# Changing a minibinder against a phage protein

Target, a phage protein: MKENKVITLIIGENEINFEPNIIAYNSMINDMTMDNKIVPIVTYLRRIVWPASKAALDELLQIPGAAMQMVERVNAEYAPKLDIEIKN

Starting binder: SILDAEFKFVQEGNDLILTKPDGRLIAAASLNKKGKINLVVWIYDEDEEDYNYDYKEYKIEIDGNPLDRALILAAVKEVYAAAQ

Backbone model:
């Protein structure tokens, strides 16, 4: 069983701990469409946040654009950009 | 219940989110790839008075417009009733 990495975001005075997993990540990806991204992202963040960080997360989520910004930082660590080349 | 307290609808593009003033999310609705509403409902322990975010998550699929506030509220109430 693969261990999940804990990813900690510091946002102003808030410290938010996330523990992503592949099932939650794939569910978010599968639910996203070109026009409907915010709810899948919010749902994902709430599924992976540590219990002690839930109150701070929900407070931050009231800020427009916060969900997108947080998930981008979490995914930079959880789903990092790969160096992909085509062999000639 | 949490539904008897003051709450608000927040529209984010084509998505609708139902929240309490303290930031707790009650429900969220968006269109899925089948053109139906994915409705997520979070049900909190009503006996908790403080910042206890111990909740259960329910996901249902319904027909309609996710920005139709009356439809979404009615569906949330049905999920609450069914969860009892």
């Amino acid at each position: 069983m693969k261990e999940n990495k804990v990813i900690t975001l510091i946002i102003g005075e808030n410290e938010i701990n996330f523990e992503p997993n592949i099932i939650a990540y794939n569910s978010m990806i599968n639910d996203m469409t070109m026009d409907n991204k915010i709810v899948p992202i919010v749902t994902y963040l709430r599924r992976i946040v540590w219990p002690a960080s839930k109150a701070a997360l929900d407070e931050l989520l009231q800020i427009p654009g916060a969900a997108m910004q947080m998930v981008e930082r979490v995914n930079a660590e959880y789903a990092p950009k790969l160096d992909i080349e085509i062999k000639n | 219940s949490i539904l008897d307290a003051e709450f608000k609808f927040v529209q984010e593009g084509n998505d609708l989110i139902l929240t309490k003033p303290d930031g707790r999310l009650i429900a969220a609705a968006s269109l899925n790839k089948k053109g139906k509403i994915n409705l997520v409902v979070w049900i909190y322990d009503e006996d908790e008075e403080d910042y206890n975010y111990d909740y259960k998550e329910y996901k249902i699929e319904i027909d309609g417009n996710p920005l139709d506030r009356a439809l979404i509220l009615a569906a949330v109430k049905e999920v609450y009733a069914a969860a009892q």

Every structure and binding effect described here is computed, and none is measured.

## Round 1: D15S+K33H+Y44F

Problem: With the starting binder as the baseline, categorise D15S+K33H+Y44F: affinity-enhancing, affinity-reducing or affinity-neutral.

Solution: Strongly affinity-reducing in the prediction, so the baseline stands. Binder D15 hydrogen-bonds to target N36 and the backbone of I38 and V39. Binder K33 bonds to the backbone of target N30, and binder Y44 to target R46. Serine and histidine have less reach, and phenylalanine lacks the hydroxyl. Any of these could matter, but the variant has no reliable modelled placement.

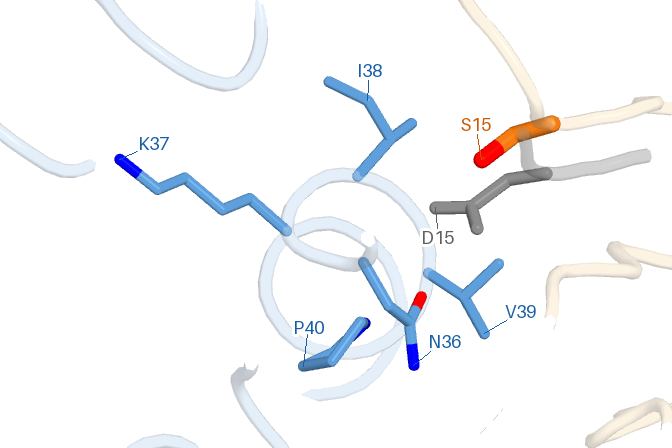
D15S, with the old side chain gray, the new one orange, and target N36 through P40 blue. Dashes in these pictures mark polar contacts in a single prediction; the text follows the consensus of the predictions, so the two can differ.

## Round 2: L25Y+Y44R+K59M

Problem: Can the L25Y+Y44R+K59M variant out-bind the baseline?

Solution: No, it is predicted to fall short and is dropped. Tyrosine at binder position 25 extends packing from target R46 to V42, D58 and L61. However, Y44R loses the hydrogen bond to target R46, and K59M loses a salt bridge to target D31. These polar losses seem to outweigh the added packing.

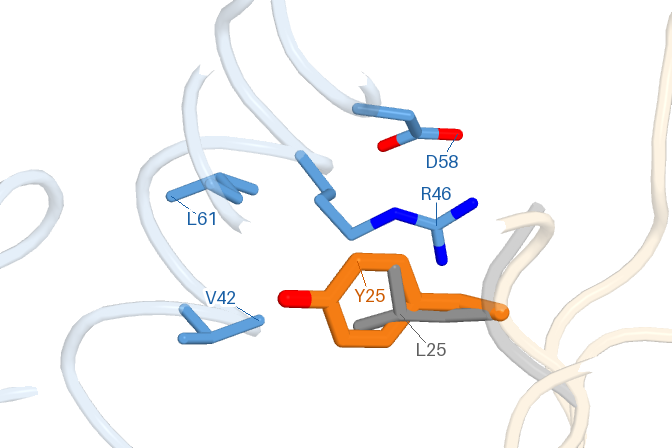
L25Y beside target V42, R46, D58 and L61.

## Round 3: I17V+D22N+E57D

Problem: If the baseline acquires I17V+D22N+E57D, which way does binding move?

Solution: Downward, the prediction says, and the baseline stays. Binder I17 and D22 only graze the target, whereas E57 packs against target R47 and forms a salt bridge with it. Aspartate keeps the charge but may be too short, though no dependable structure confirms this.

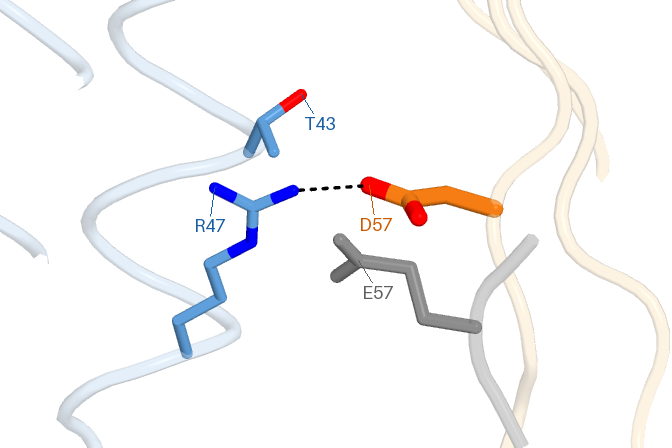
E57D beside target T43 and R47.

## Round 4: Y44R

Problem: Sort Y44R into one of three bins: stronger binder, weaker binder or no change.

Solution: A much weaker predicted binder, so it is discarded. The variant cannot be placed with confidence. Arginine replaces a hydrogen-bond partner of target R46 with a like charge, which probably repels it.

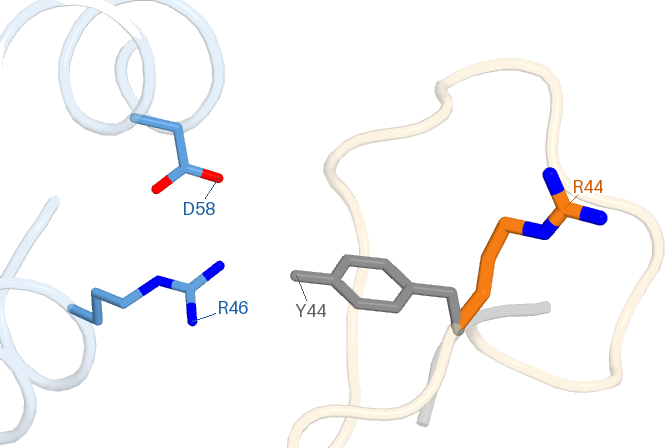
Y44R beside target R46 and D58.

## Round 5: K33M

Problem: Does K33M leave binding unchanged?

Solution: No, computed binding goes down, and the binder keeps K33. Methionine rests against target T33, but its side chain cannot donate lysine's hydrogen bond to the backbone of target N30. That bond appears to be worth more than the packing.

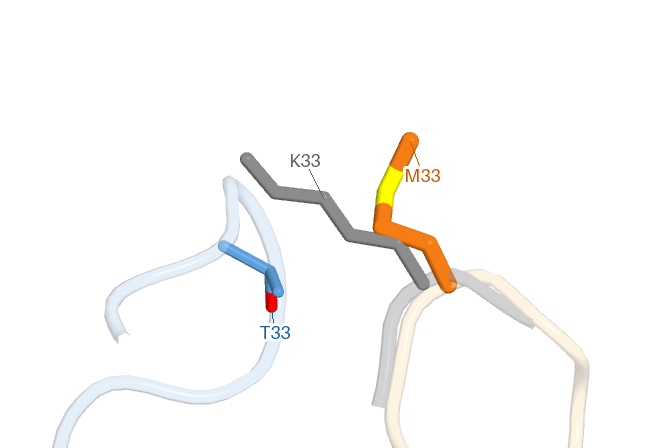
K33M beside target T33, with the old binder overlaid on the new pose.

## Round 6: L31M+Y53M+E57N

Problem: Is L31M+Y53M+E57N affinity-enhancing, affinity-reducing or affinity-neutral?

Solution: Sharply affinity-reducing, as modelled, and not kept. In the baseline, binder L31 hardly meets the target, while Y53 lies against target K54, A55 and D58. Removing that ring and the charge that pairs with target R47 plausibly weakens two anchors, although the variant's placement is uncertain.

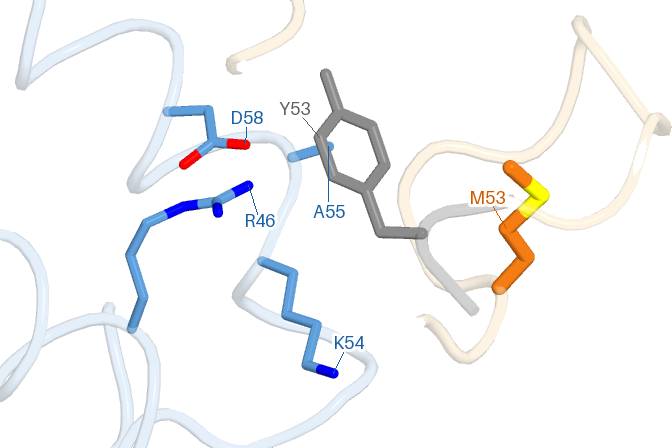
Y53M overlaid on the earlier pose, near target R46, K54, A55 and D58.

## Round 7: L31K

Problem: Can the L31K variant bind more tightly than the baseline?

Solution: Yes, by prediction it can, and it becomes the baseline. Lysine, like leucine, only brushes target T33 and N36, so its own contacts do not explain the gain. The effect may be indirect: binder N14 gains a hydrogen bond to the backbone of target D35, and its own backbone bonds to target N36.

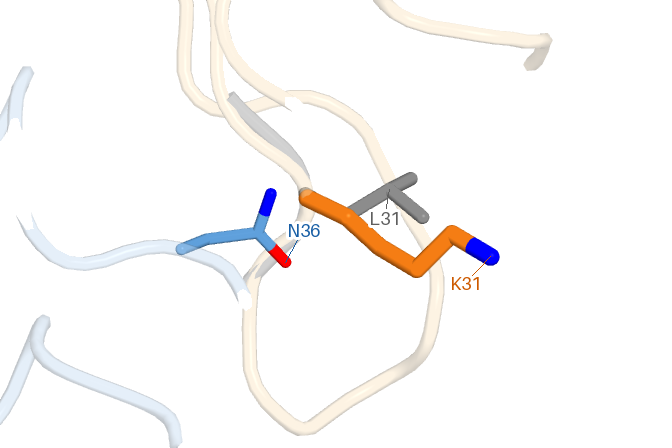
L31K beside target N36.

## Round 8: N14S+D15H+E57R

Problem: Suppose the baseline takes on N14S+D15H+E57R. Where does binding go?

Solution: Far downward in the computation, so none is adopted. Binder N14 and D15 supply hydrogen bonds to the target's D35 to V39 stretch, and both are replaced. E57R also turns attraction to target R47 into likely repulsion. With no credible complex, these causes cannot be separated.

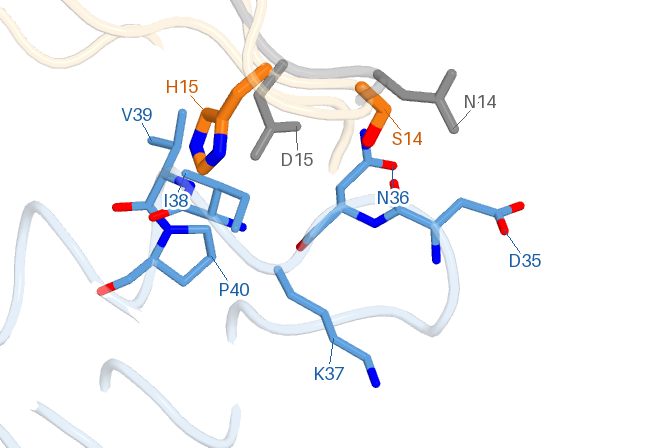
D15H and N14S overlaid on the earlier pose, along target D35 through P40.

## Round 9: D15T

Problem: Which bin fits D15T: stronger binder, weaker binder or no change?

Solution: Weaker binder, by a wide predicted margin, so binder D15 stays. This change alone leaves no trustworthy placement. Target I38 and V39 lie near the start of a helix, where exposed backbone NH groups welcome a carboxylate. Neutral, branched threonine probably caps them poorly.

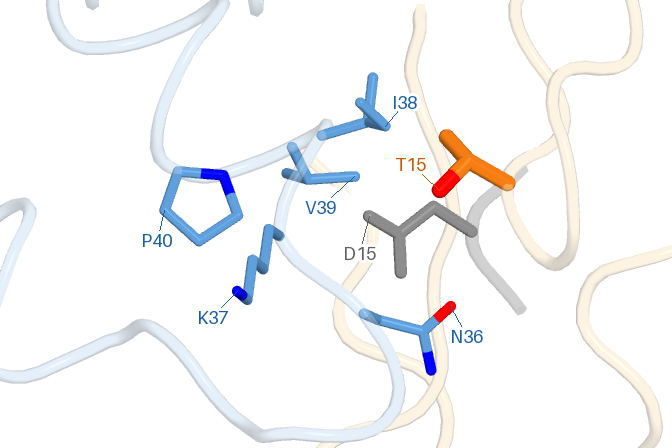
D15T beside target N36 through P40.

## Round 10: A28V+K33R+V40E

Problem: Is binding the same after A28V+K33R+V40E?

Solution: No, predicted binding falls steeply, and the baseline holds. Binder strand residues A28 and V40 sit against target V39 and T43, respectively. Valine may crowd the first contact, glutamate may bury a charge at the second, and arginine may disturb the bond to target N30. The modelled complex is too uncertain to tell.

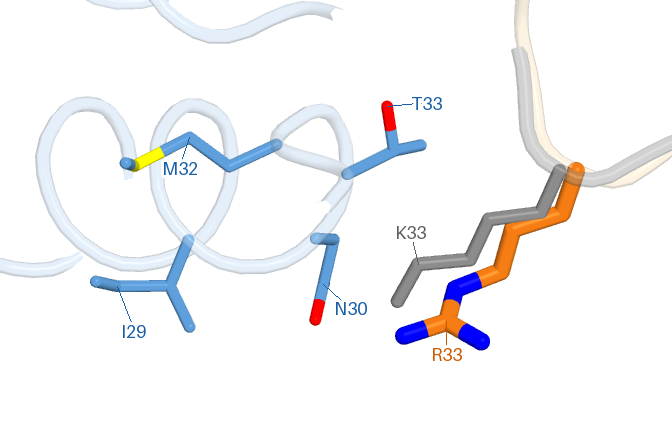
K33R overlaid on the earlier pose, near target I29, N30, M32 and T33.

## Round 11: Y53F

Problem: Categorise Y53F as enhancing, reducing or neutral for affinity.

Solution: Affinity-reducing, by prediction, so tyrosine remains. Either ring in this binder loop packs against target K54 and A55, so the contacts leave the loss unexplained. The hydroxyl may simply suit these polar surroundings.

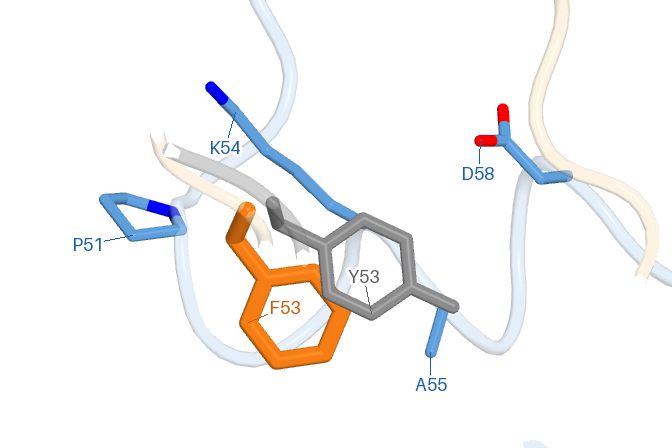
Y53F beside target P51, K54, A55 and D58.

## Round 12: L25N+A28G+A29Y

Problem: Can L25N+A28G+A29Y beat the baseline?

Solution: No, its expected affinity falls far short, and it is set aside. No convincing arrangement emerges. Binder L25 normally leans on target R46 and D58, and binder A28 on target V39. Asparagine and glycine likely thin that packing, while tyrosine may not fit where binder A29 skims target V39.

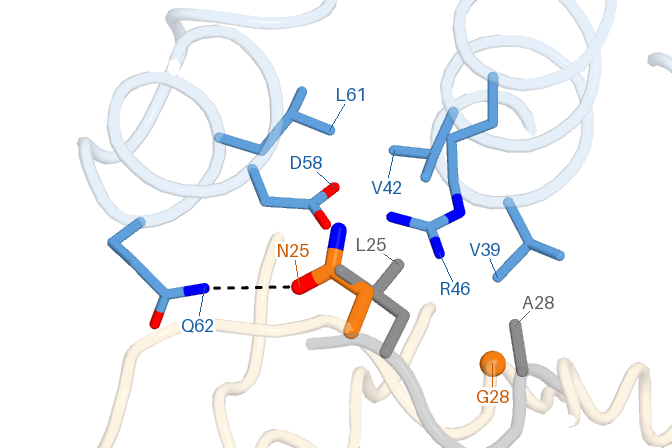
L25N and A28G near target V39, V42, R46 and D58.

## Round 13: V10I+I17L+V40I

Problem: If V10I+I17L+V40I enters the baseline, in which direction does binding move?

Solution: Upward, as computed, and all three carry forward. Binder I10 reaches target Q62, where valine has no steady contact. Binder L17 only grazes target V39, and binder I40 meets target V39 and T43 lightly, replacing firmer packing against T43. Binder E57 stops packing against target R47 but keeps the salt bridge. The new contact may help, but no change is tested alone.

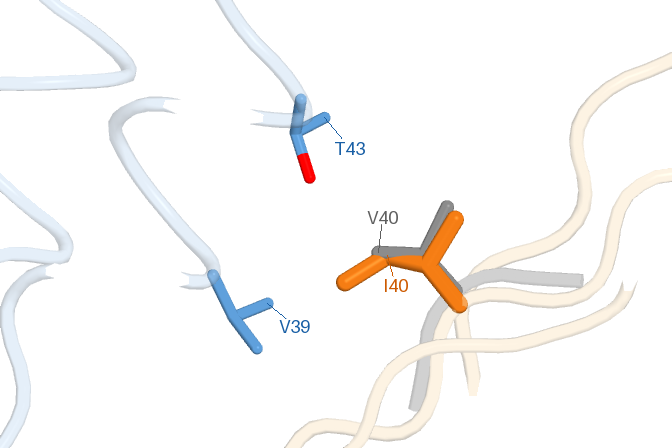
V40I beside target V39 and T43.

## Round 14: A28F+K33L+K59Y

Problem: Sort A28F+K33L+K59Y: stronger binder, weaker binder or no change.

Solution: A far weaker binder in the prediction, leaving the baseline intact. K33L removes the donor to the backbone of target N30, K59Y removes the charge facing target D31, and A28F probably crowds target V39. The variant lacks a reliable structure to show which matters most.

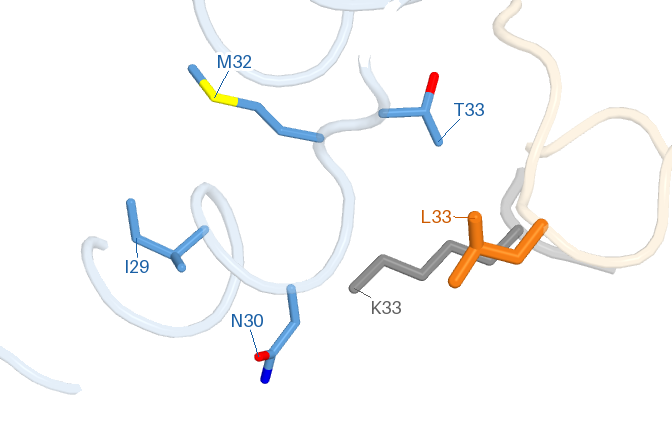
K33L overlaid on the earlier pose, near target I29, N30, M32 and T33.

## Round 15: A28I+Y55R+E57D

Problem: Does binding hold steady under A28I+Y55R+E57D?

Solution: No, modelled binding drops heavily, and the set is rejected. Binder Y55 lies against target R46 and K54 and hydrogen-bonds to K54, so arginine would sit between positive charges. Extra bulk at target V39 and a shorter acid facing target R47 may also hurt, though the bound geometry is unresolved.

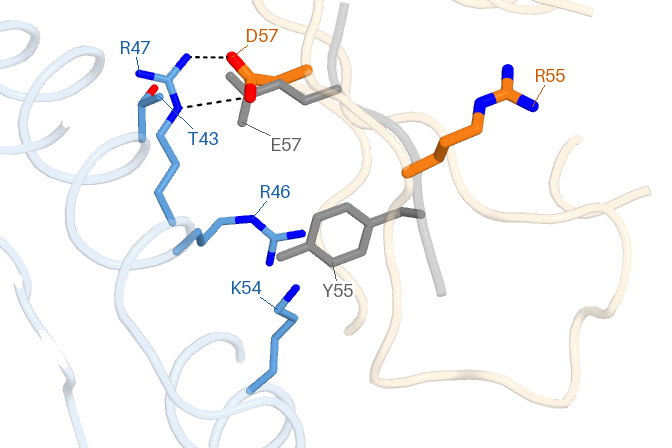
E57D and Y55R beside target T43, R46, R47 and K54.

## Round 16: D15E+D47E+V79I

Problem: Categorise D15E+D47E+V79I: affinity-enhancing, affinity-reducing or affinity-neutral.

Solution: Affinity-enhancing in the prediction, and all three are kept. Binder E15 retains the backbone bonds to target I38 and V39 and trades the bond to target N36 for one to the K37 backbone. Binder K8 now bonds to target Q62, and the binder's K31 backbone to target N36. Meanwhile, binder I10 loses its packing, and binder E12 and N14 lose bonds to the target backbone. Binder positions 47 and 79 make no steady contact before or after, so the longer acid is the likeliest contributor, though it is not isolated.

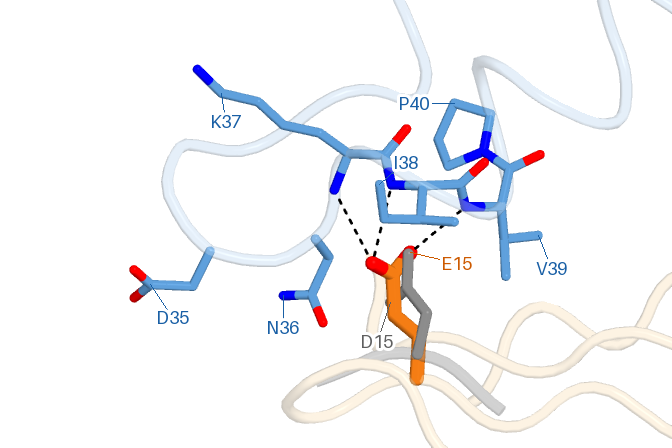
D15E along target D35 through P40.

## What the target wants

The best design carries V10I+D15E+I17L+L31K+V40I+D47E+V79I and is predicted to bind far better than the start.

Final binder: SILDAEFKFIQEGNELLLTKPDGRLIAAASKNKKGKINLIVWIYDEEEEDYNYDYKEYKIEIDGNPLDRALILAAVKEIYAAAQ

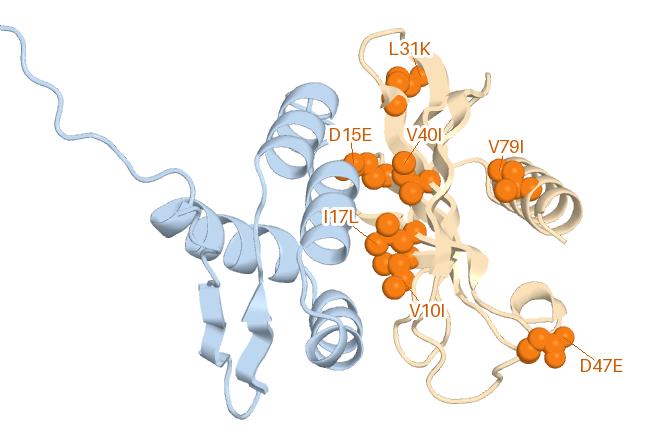
The final complex, with the target pale blue, the binder pale orange, and side chains that differ from the start as orange spheres.

The predictions favor an acid at binder position 15, facing the target backbone from K37 to V39. They favor tyrosines at binder positions 44, 53 and 55, around target R46 and K54, and lysine at binder position 33 for the backbone of target N30. The best design also preserves salt bridges from binder E57 and K59 to target R47 and D31, a small binder A28 against target V39, and the untested binder W42 against target T43 and R46.

Single changes argue against threonine at binder position 15, methionine at 33, arginine at 44 and phenylalanine at 53. Combined changes suggest, less firmly, avoiding bulk at 28, positive charge at 55, a shortened or missing acid at 57, and loss of the charge at 59.